# Reading mutations at a minibinder interface

The target is a protein from Caudoviricetes annotated as containing a putative bacterial transcriptional activator domain, PF03704; the sequence used here may be just one domain of it. The binding site spans helical, strand and loop segments, and mixes acidic side chains with exposed hydrophobic ones.

Target sequence: MSKVKVTWKAYGNKPQIGRFISSVEFETAPITVTLLTQEAHNKALCEGIYEGTNLRAGGYWDIIQPLLSETRTHTAISVGDEIEIDGQVYICADFGFEKIEDVEIKKFGDAVFSVEKVGA

Starting design, an 87-residue minibinder: MTSDLIRAALDFFRSNGEIGRLFAEYFEEAIESPPPDGDLDDPEAVDRLASVSARRLVRAGVDRDEVREFYRRYKAFAEGYLERRAA

In silico complex, binder last:
Amino acid sequence: MSKVKVTWKAYGNKPQIGRFISSVEFETAPITVTLLTQEAHNKALCEGIYEGTNLRAGGYWDIIQPLLSETRTHTAISVGDEIEIDGQVYICADFGFEKIEDVEIKKFGDAVFSVEKVGA
Amino acid sequence: MTSDLIRAALDFFRSNGEIGRLFAEYFEEAIESPPPDGDLDDPEAVDRLASVSARRLVRAGVDRDEVREFYRRYKAFAEGYLERRAA
Repeated sequence: MSKVKVTWKAYGNKPQIGRFISSVEFETAPITVTLLTQEAHNKALCEGIYEGTNLRAGGYWDIIQPLLSETRTHTAISVGDEIEIDGQVYICADFGFEKIEDVEIKKFGDAVFSVEKVGA
Repeated sequence: MTSDLIRAALDFFRSNGEIGRLFAEYFEEAIESPPPDGDLDDPEAVDRLASVSARRLVRAGVDRDEVREFYRRYKAFAEGYLERRAA
């Protein structure tokens, strides 16, 4: 079982439109994939969770939906939102997830403008 | 039943070369997942389908910069389409 924490923070705090900083936590089974590193496994898990919240469908959505605050109407994980798996934080970037220590985050006010992986 | 925006998006994808045809394939697969709650006439719902499709293309090995540029072109197309429909 993996411990997962999803944190919506990309849009900062705009509660009047249902976009505010909040988190949910749950446990889930590992993804069954042959010969993946732990990092590759965790990034694939993040992408599954991303899809569930964006499509509002599937097993991860079924787990997440009842955990949501009554006032959270924007559920789609977006660039700048975070998923923590077993203590390692991954951040949603353009078309992928990265370990948070591997990226540069740029903001406008309290909202995330970009997430870019930095060189070694 | 396919919405007008979904049909327009698929026409756009299919008209835009090999990357567009691949995008269309993943877009159609995303529509065929258990239907999302809500109306597929909602532009935000269509945008979420497109974002999932783009990420699937990158995971399938399509060049990230090419996907990013194509997604940007799609977003401009969709915005223009919605402006014309609203007029």

On the target, Glu47, Tyr50, Glu51, Asn54 and Leu55 form the helical part of the site, while the stretch from Cys92 to Glu98 presents Asp94 and Phe95 on a loop between strands. The starting binder meets this surface mainly through helix 3, with further contacts from helix 4 and a loop. Nothing was measured: all structures and effects on binding are a model's predictions. Each variant is made from the best design so far and compared with it, and every mutation is in the binder.

## 1. Val52Asn/Tyr71Pro

What happens when helix 3 takes Val52Asn and helix 4 takes Tyr71Pro?

The result is a large predicted loss, and the starting design stays. Binder Val52 sat against target Glu51 and Leu55, and binder Tyr71 against target Phe95; the variant cannot be placed reliably. Asparagine is less suited to hydrophobic packing and proline tends to break helices, so either could be responsible.

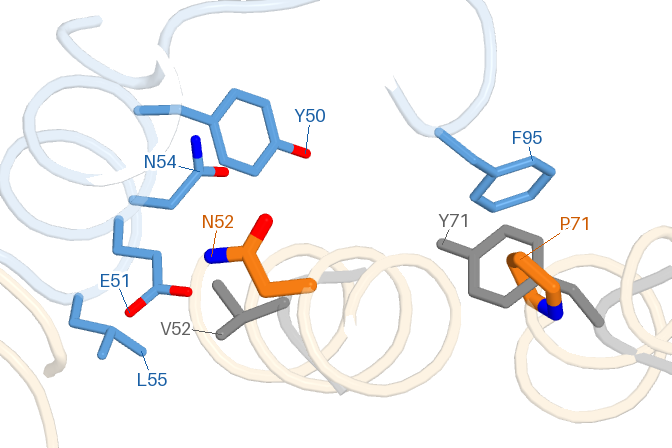
Val52Asn/Tyr71Pro laid onto the earlier pose, with old side chains in gray, new ones in orange, and target Tyr50, Glu51, Asn54, Leu55 and Phe95 in blue. Throughout, dashed lines are the polar contacts of just the one model drawn; the text counts only contacts that most of the models share.

## 2. Arg56Lys

Does Arg56Lys, which keeps a positive charge on helix 3, make a difference?

It is predicted to impair binding and is dropped. Lysine retains the salt bridge to target Glu51, and binder Arg55 even gains packing against target Glu47. Arginine's broader guanidinium group may pair better with the carboxylate, but the contacts alone do not explain the loss.

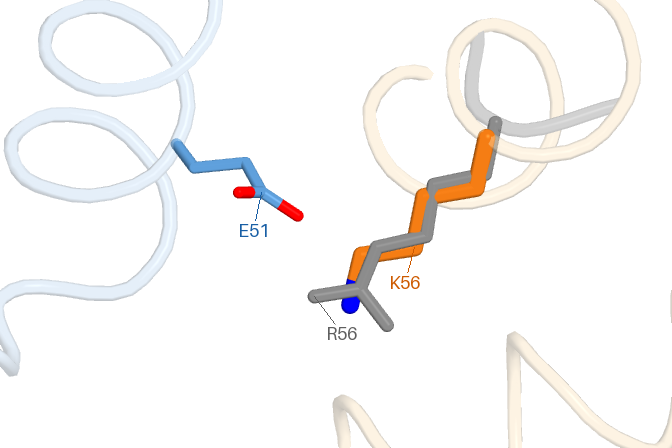
Arg56Lys beside target Glu51.

## 3. Ser51Asp

How does the design respond to Ser51Asp in helix 3?

Computed binding goes down, so serine stays. Both side chains hydrogen-bond to target Tyr50. Adding negative charge opposite an acidic site may carry a cost, although that cost could depend on the neighboring binder residues.

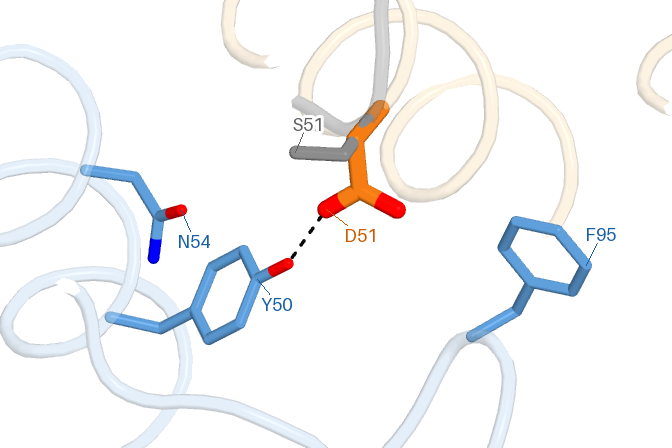
Ser51Asp with target Tyr50, Asn54 and Phe95.

## 4. Arg48Lys/Arg55Lys

What follows from Arg48Lys/Arg55Lys, both in helix 3?

The modelled interaction gets much weaker, and the pair is discarded. Binder Arg48 hydrogen-bonded to the backbone of target Asn54. Binder Arg55 formed a salt bridge with target Glu47, hydrogen-bonded to target Tyr50 and the Ala93 backbone, and lay against target Tyr50, Phe95 and Gly96. With the lysines, no dependable binding mode emerges. Lysine probably cannot reproduce that network, though neither mutation is tested alone.

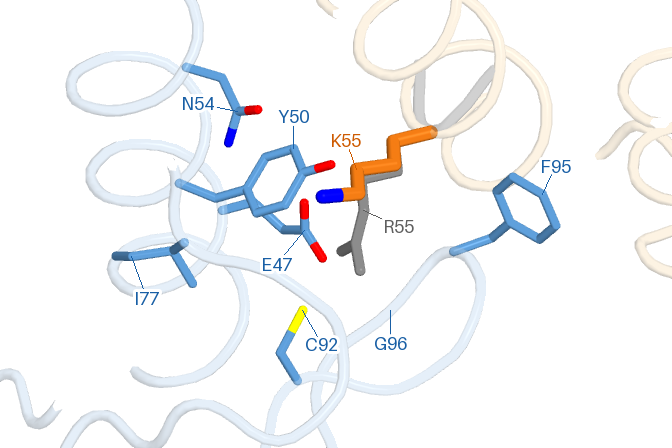
Arg55Lys laid onto the earlier pose, among target residues including Glu47, Tyr50, Phe95 and Gly96.

## 5. Val67Trp

What does a larger side chain, Val67Trp, do in helix 4?

It brings a large predicted loss and is not kept. Valine only grazed target Phe95, and with tryptophan the position of the binder becomes uncertain. The bulky ring may crowd the interface or disturb the packing of the binder's own helices.

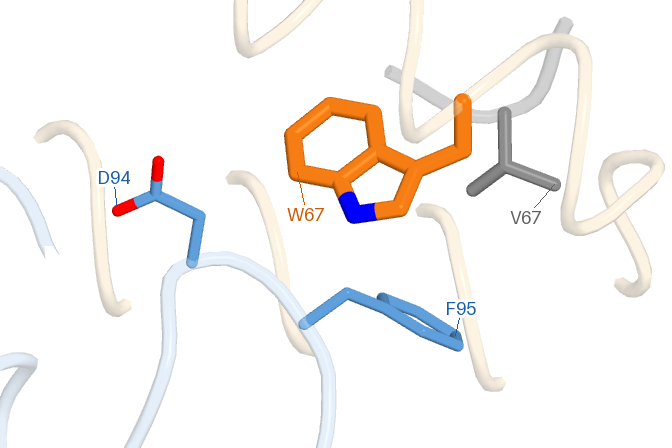
Val67Trp near target Asp94 and Phe95.

## 6. Glu32Asp/Leu49Ala

What comes of shortening side chains in helices 2 and 3 with Glu32Asp/Leu49Ala?

Computed binding goes up, making this the best design so far. Binder position 32 has no consistent target contact before or after, and position 49 only brushes target Leu55 in either form. The contacts do not account for the gain.

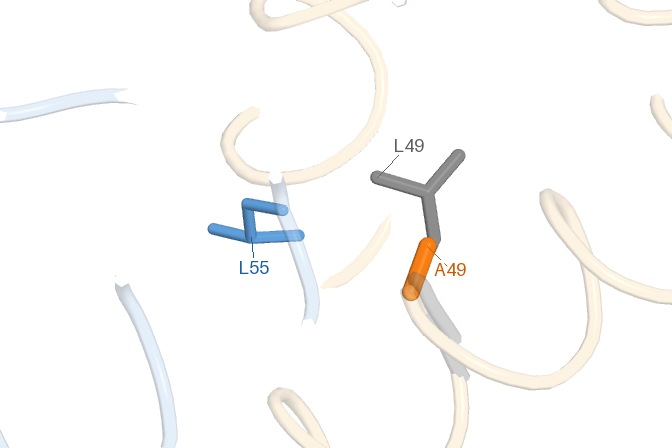
Leu49Ala next to target Leu55.

## 7. Glu44Met/Arg56Asp/Val58Ala/Arg64Leu

How does Glu44Met/Arg56Asp/Val58Ala/Arg64Leu, spanning helices 3 and 4, fare?

It is predicted to impair binding severely and is set aside. Binder Glu44 only skimmed target Arg19, but binder Arg56 paired with target Glu51, binder Val58 leaned on target Phe95, and binder Arg64 hydrogen-bonded to the backbone of target Asp94. No reliable complex remains. Charge repulsion at position 56 and reduced packing at 58 are plausible contributors.

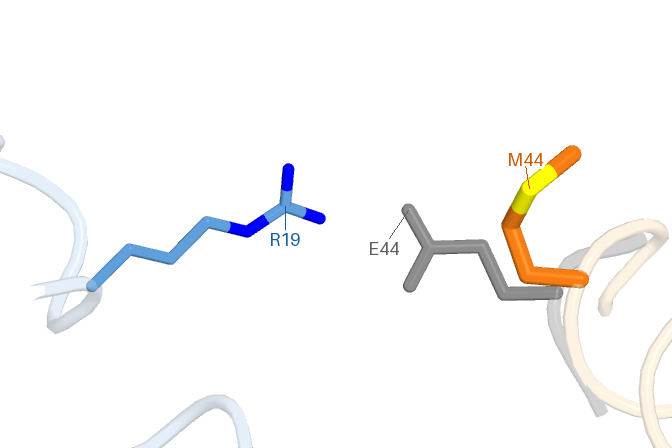
Glu44Met laid onto the earlier pose, near target Arg19.

## 8. Ala54Asp/Tyr71Phe

What is the effect of Ala54Asp in helix 3 together with Tyr71Phe in helix 4?

Computed binding falls sharply, and neither is retained. Binder Ala54 rested against target Phe95, whereas binder Tyr71 has no persistent contact in the best design so far. The variant has no trustworthy placement. A carboxylate pressed against an aromatic ring seems the likelier problem, though the pair does not isolate it.

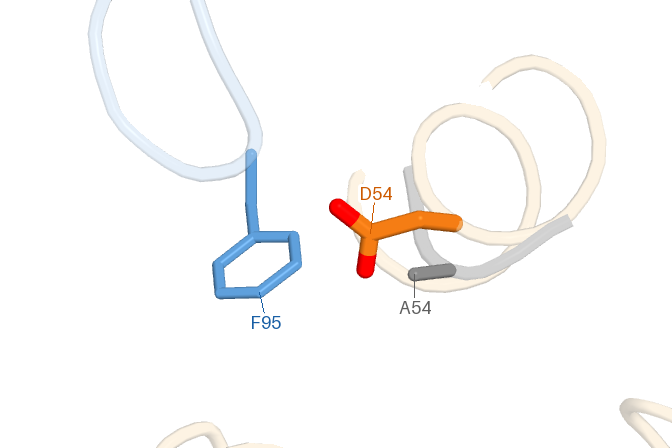
Ala54Asp laid onto the earlier pose, beside target Phe95.

## 9. Ala54Thr/Arg55His/Arg59His/Arg64Ile

Where does Ala54Thr/Arg55His/Arg59His/Arg64Ile, in helices 3 and 4, take the design?

The modelled interaction becomes far weaker, and the set is dropped. Binder Ala54 met target Phe95, binder Arg55 held its network around target Tyr50, binder Arg59 formed salt bridges with target Glu47 and Glu51, and binder Arg64 reached the backbone of target Asp94. The new arrangement is too uncertain to read. Losing so much positive charge opposite an acidic surface may matter, but no single mutation can be blamed.

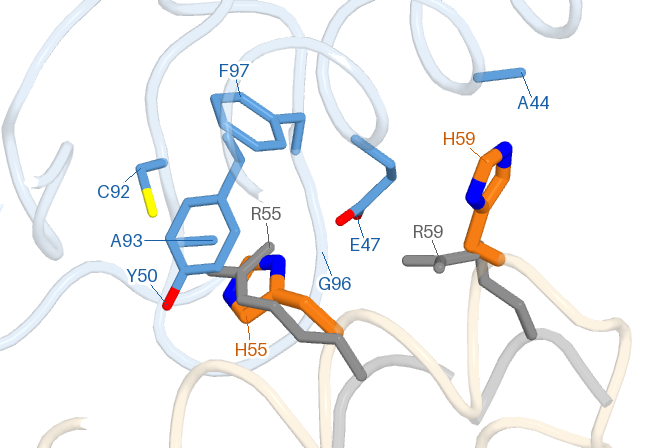
Arg55His and Arg59His with target residues including Ala44, Glu47, Tyr50 and Ala93.

## 10. Val52Ser/Arg55Lys

What does Val52Ser/Arg55Lys do in the middle of helix 3?

A large predicted loss follows, so the pair is rejected. Binder Val52 nestled among target Tyr50, Glu51 and Leu55, while binder Arg55 linked target Glu47 and Tyr50 to the region around target Phe95. The variant finds no convincing position. Serine offers less hydrophobic surface and lysine fewer hydrogen-bonding options, and both may contribute.

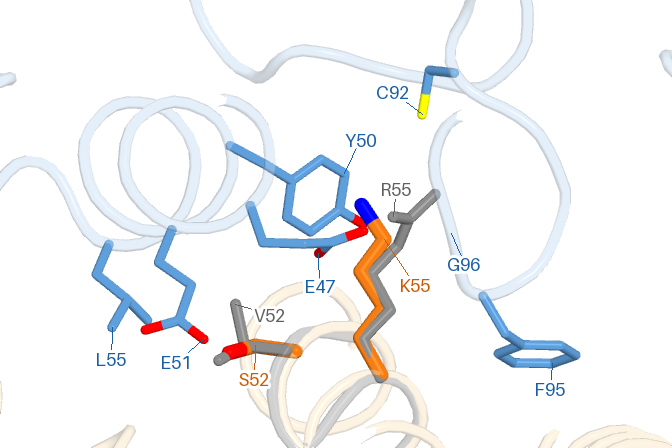
Val52Ser/Arg55Lys laid onto the earlier pose, with target residues including Glu47, Tyr50, Glu51, Leu55 and Phe95.

## 11. Ala9Tyr

How does Ala9Tyr in helix 1 affect the design?

It is predicted to improve binding and is carried forward. Neither alanine nor tyrosine makes a lasting contact with the target. An effect on the binder's own fold is possible, but the interface offers no explanation.

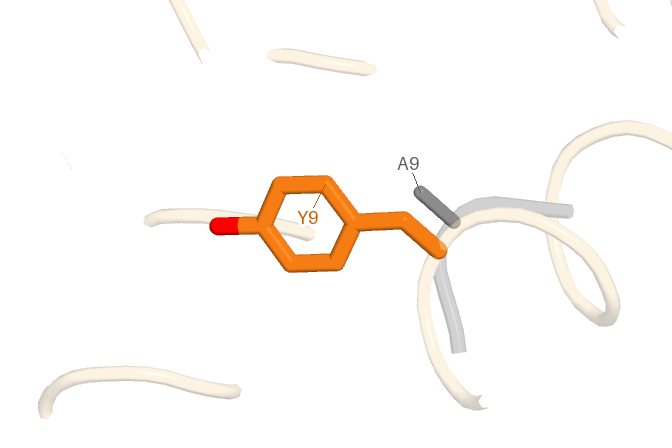
Ala9Tyr, with no target residue close enough to be drawn.

## 12. Tyr26Arg/Pro34Ile

What happens with Tyr26Arg in helix 2 and Pro34Ile in the following loop?

The modelled interaction gets stronger, and both join the best design so far. Binder position 26 has no regular target contact in either form. Binder Pro34 had none either, but isoleucine lightly touches target Leu55, and binder Pro35 now packs against target Ala57. The loop may settle closer to the target, although the mutations' effects cannot be separated.

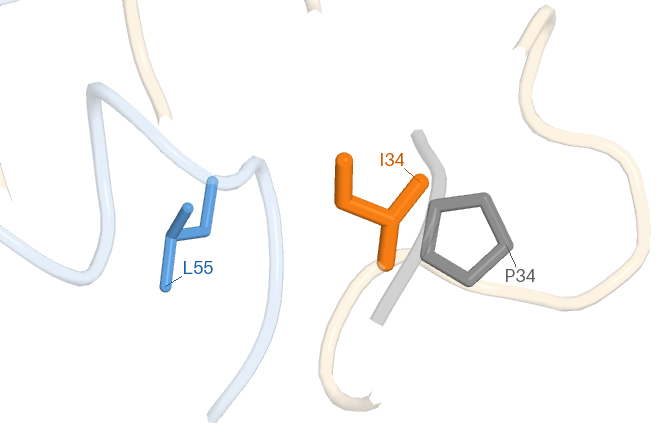
Pro34Ile near target Leu55.

## 13. Glu44Asn/Tyr74Thr

Does Glu44Asn/Tyr74Thr, in helices 3 and 4, change anything?

Computed binding goes down, and the pair is left behind. Neither position holds a target contact before or after. Elsewhere, binder Arg48 loses packing against target Ala76, and binder Arg64 loses its hydrogen bond to the backbone of target Asp94. Binder Arg55 bonds to that backbone while losing its hydrogen bond to target Tyr50. These changes suggest an indirect shift in how the helices sit.

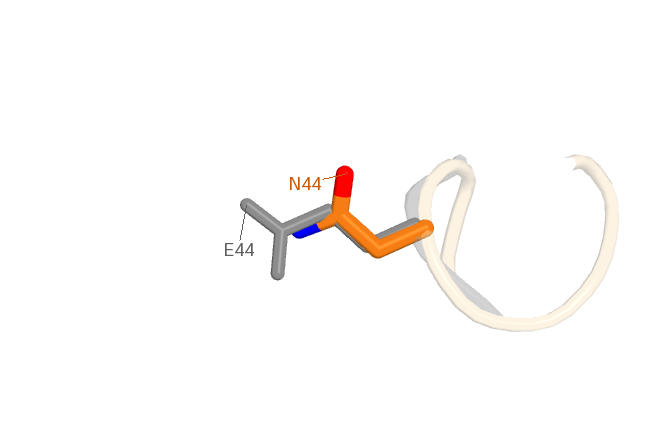
Glu44Asn, with no target residue within drawing range.

## 14. Ala54Glu/Arg59Ala

What results from Ala54Glu/Arg59Ala on helix 3?

The predicted loss is large, and neither mutation stays. Binder Glu54 still meets target Phe95, but binder Ala59 gives up the arginine's packing against target Glu47. Binder Ser51 and Arg55 lose their hydrogen bonds to target Tyr50, and binder Pro35 leaves target Ala57. New contacts, from binder Arg55 to the backbone of target Gly96 and from binder Arg64 to target Phe95, evidently do not compensate. A more negative helix probably suits this acidic site poorly.

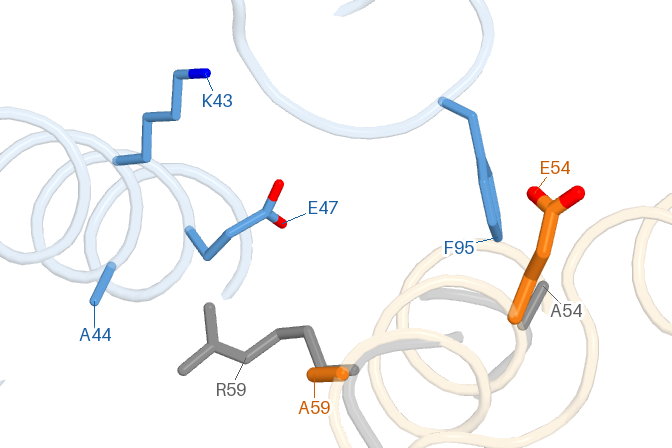
Ala54Glu/Arg59Ala with target Lys43, Ala44, Glu47 and Phe95.

## 15. Ser51Asp/Arg55His

How do Ser51Asp and Arg55His, a turn apart on helix 3, behave together?

Computed binding is about unchanged, and the best design so far stands. Binder position 51 goes from hydrogen-bonding to target Tyr50 to merely grazing it. Binder His55 lacks arginine's salt bridge and backbone bond, but hydrogen-bonds to target Glu47 and Tyr50 and packs against them and target Phe95 and Gly96. Binder Val52 gains contact with target Asn54, and binder Arg68 a salt bridge with target Glu116. Histidine seems to cover much of arginine's role here, and the rearrangement may offset the cost of Ser51Asp seen in variant 3.

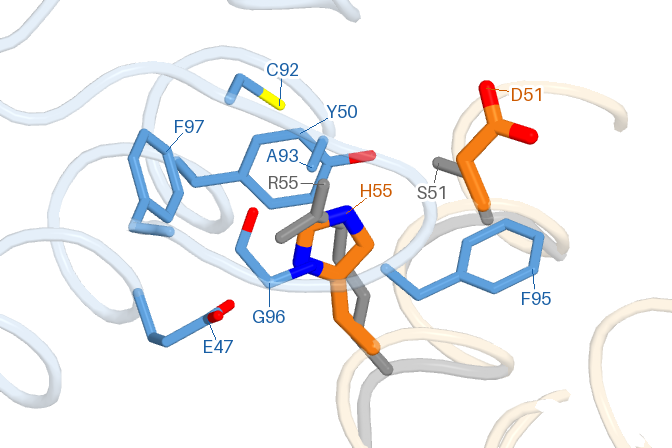
Ser51Asp/Arg55His among target residues including Glu47, Tyr50, Phe95 and Gly96.

## 16. Ala49Met/Arg55Lys/Arg56Phe/Arg64Gln

What is the outcome of Ala49Met/Arg55Lys/Arg56Phe/Arg64Gln across helices 3 and 4?

The modelled interaction weakens greatly, and the set is discarded. Binder Ala49 hardly reached target Leu55, but binder Arg55 and Arg56 formed salt bridges with target Glu47 and Glu51, respectively, and binder Arg64 bonded to the backbone of target Asp94. The variant cannot be positioned with confidence. Lysine at 55 again accompanies a large predicted loss, again alongside other mutations.

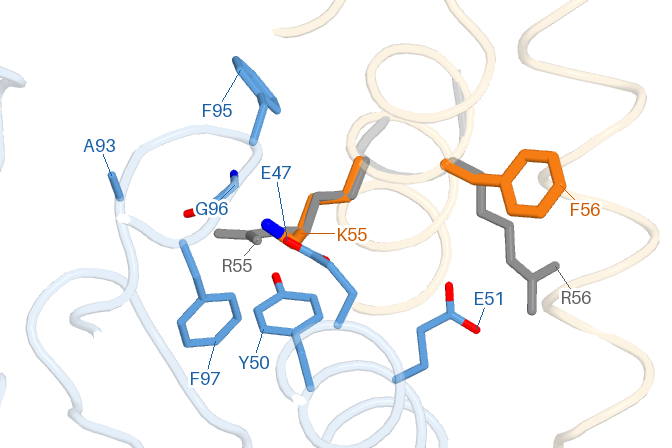
Arg55Lys and Arg56Phe laid onto the earlier pose, with target residues including Glu47, Tyr50, Glu51 and Phe95.

## 17. Ser33Leu/Ala45Leu/Arg72Glu/Glu79Arg

How does Ser33Leu/Ala45Leu/Arg72Glu/Glu79Arg, spread over helices 2, 3 and 4, turn out?

It gives a predicted gain and becomes the best design so far. Binder Ser33 only brushed target Leu55 and Ala57; now binder Leu33 and its neighbor Ile34 both pack against target Leu55. Binder Leu45 picks up a faint contact with target Asn54, while binder positions 72 and 79 still lack regular contacts. Better hydrophobic cover for target Leu55 is a plausible cause, though no variant isolates it.

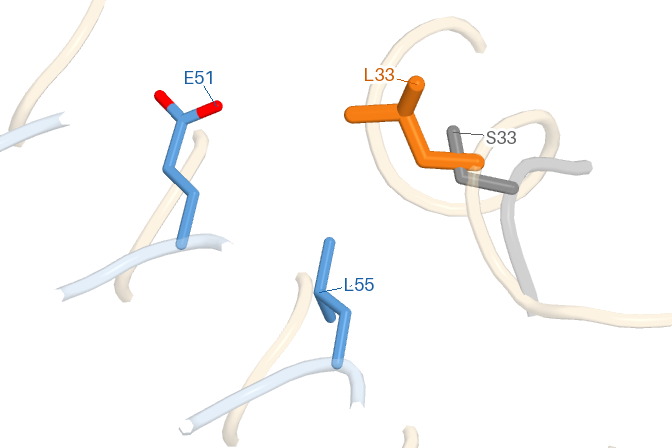
Ser33Leu with target Glu51 and Leu55.

## 18. Ile34Val/Arg55Gly

What happens with Ile34Val in the loop and Arg55Gly in helix 3?

Computed binding drops steeply, and the pair is not adopted. Binder Ile34 lay against target Leu55, and binder Arg55 engaged target Glu47, Tyr50, Ala93, Phe95 and Gly96. No well-defined complex is predicted afterward. Glycine removes the entire side chain and tends to destabilize helices, making it a likelier cause than the modest trim to valine.

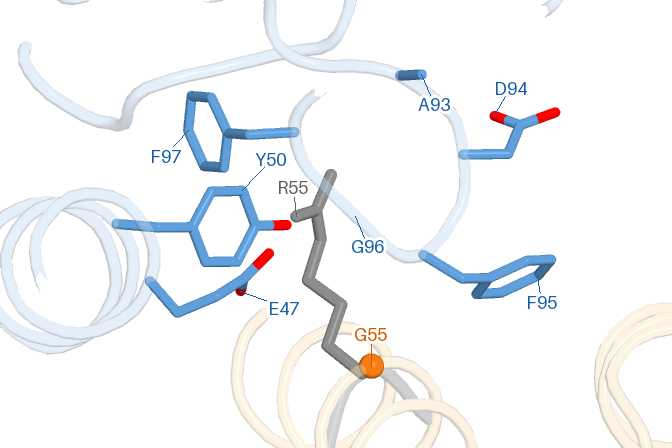
Arg55Gly laid onto the earlier pose, with target residues including Glu47, Tyr50, Ala93 and Phe95.

## The resulting design and what the target wants

The overall best is variant 17, which accumulates Ala9Tyr/Tyr26Arg/Glu32Asp/Ser33Leu/Pro34Ile/Ala45Leu/Leu49Ala/Arg72Glu/Glu79Arg. It shows a large predicted gain over the start, and its interface is modelled with confidence.

Final sequence: MTSDLIRAYLDFFRSNGEIGRLFAERFEEAIDLIPPDGDLDDPELVDRAASVSARRLVRAGVDRDEVREFYERYKAFARGYLERRAA

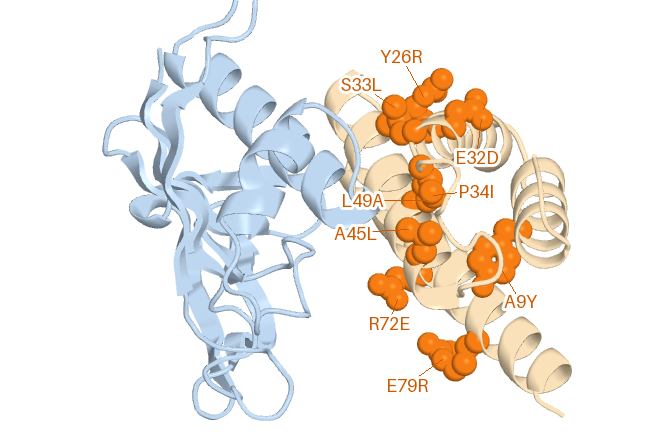
The whole final complex, with the target in pale blue, the binder in pale orange and side chains that differ from the start as orange spheres.

The predictions favor a positively charged helix 3 facing the target's glutamates. Binder Arg55 is central, pairing with target Glu47, bonding to the backbone of target Ala93 and lying against target Tyr50, Phe95 and Gly96. Histidine is tolerated there in one combination. Binder position 56 prefers arginine to lysine opposite target Glu51, and binder Arg59 rests against target Ala44 and Glu47. Nearby, binder Ser51 offers a small, neutral hydrogen-bond partner to target Tyr50, binder Arg48 meets target Asn54, and binder Arg68 pairs with target Asp94.

They also favor hydrophobic cover: binder Ala54, Val58 and Tyr71 around target Phe95, and binder Val52, Leu33 and Ile34 around target Leu55. Every predicted gain comes from mutations at the rim or away from the interface, with the central residues kept.

The predictions argue against bulky tryptophan at binder position 67 and against aspartate alone at 51. With less certainty, because these mutations come in combinations, they also disfavor acidic residues at 54 or 56, polar residues at 52, lysine or glycine at 55, loss of arginine at 59, and proline within helix 4.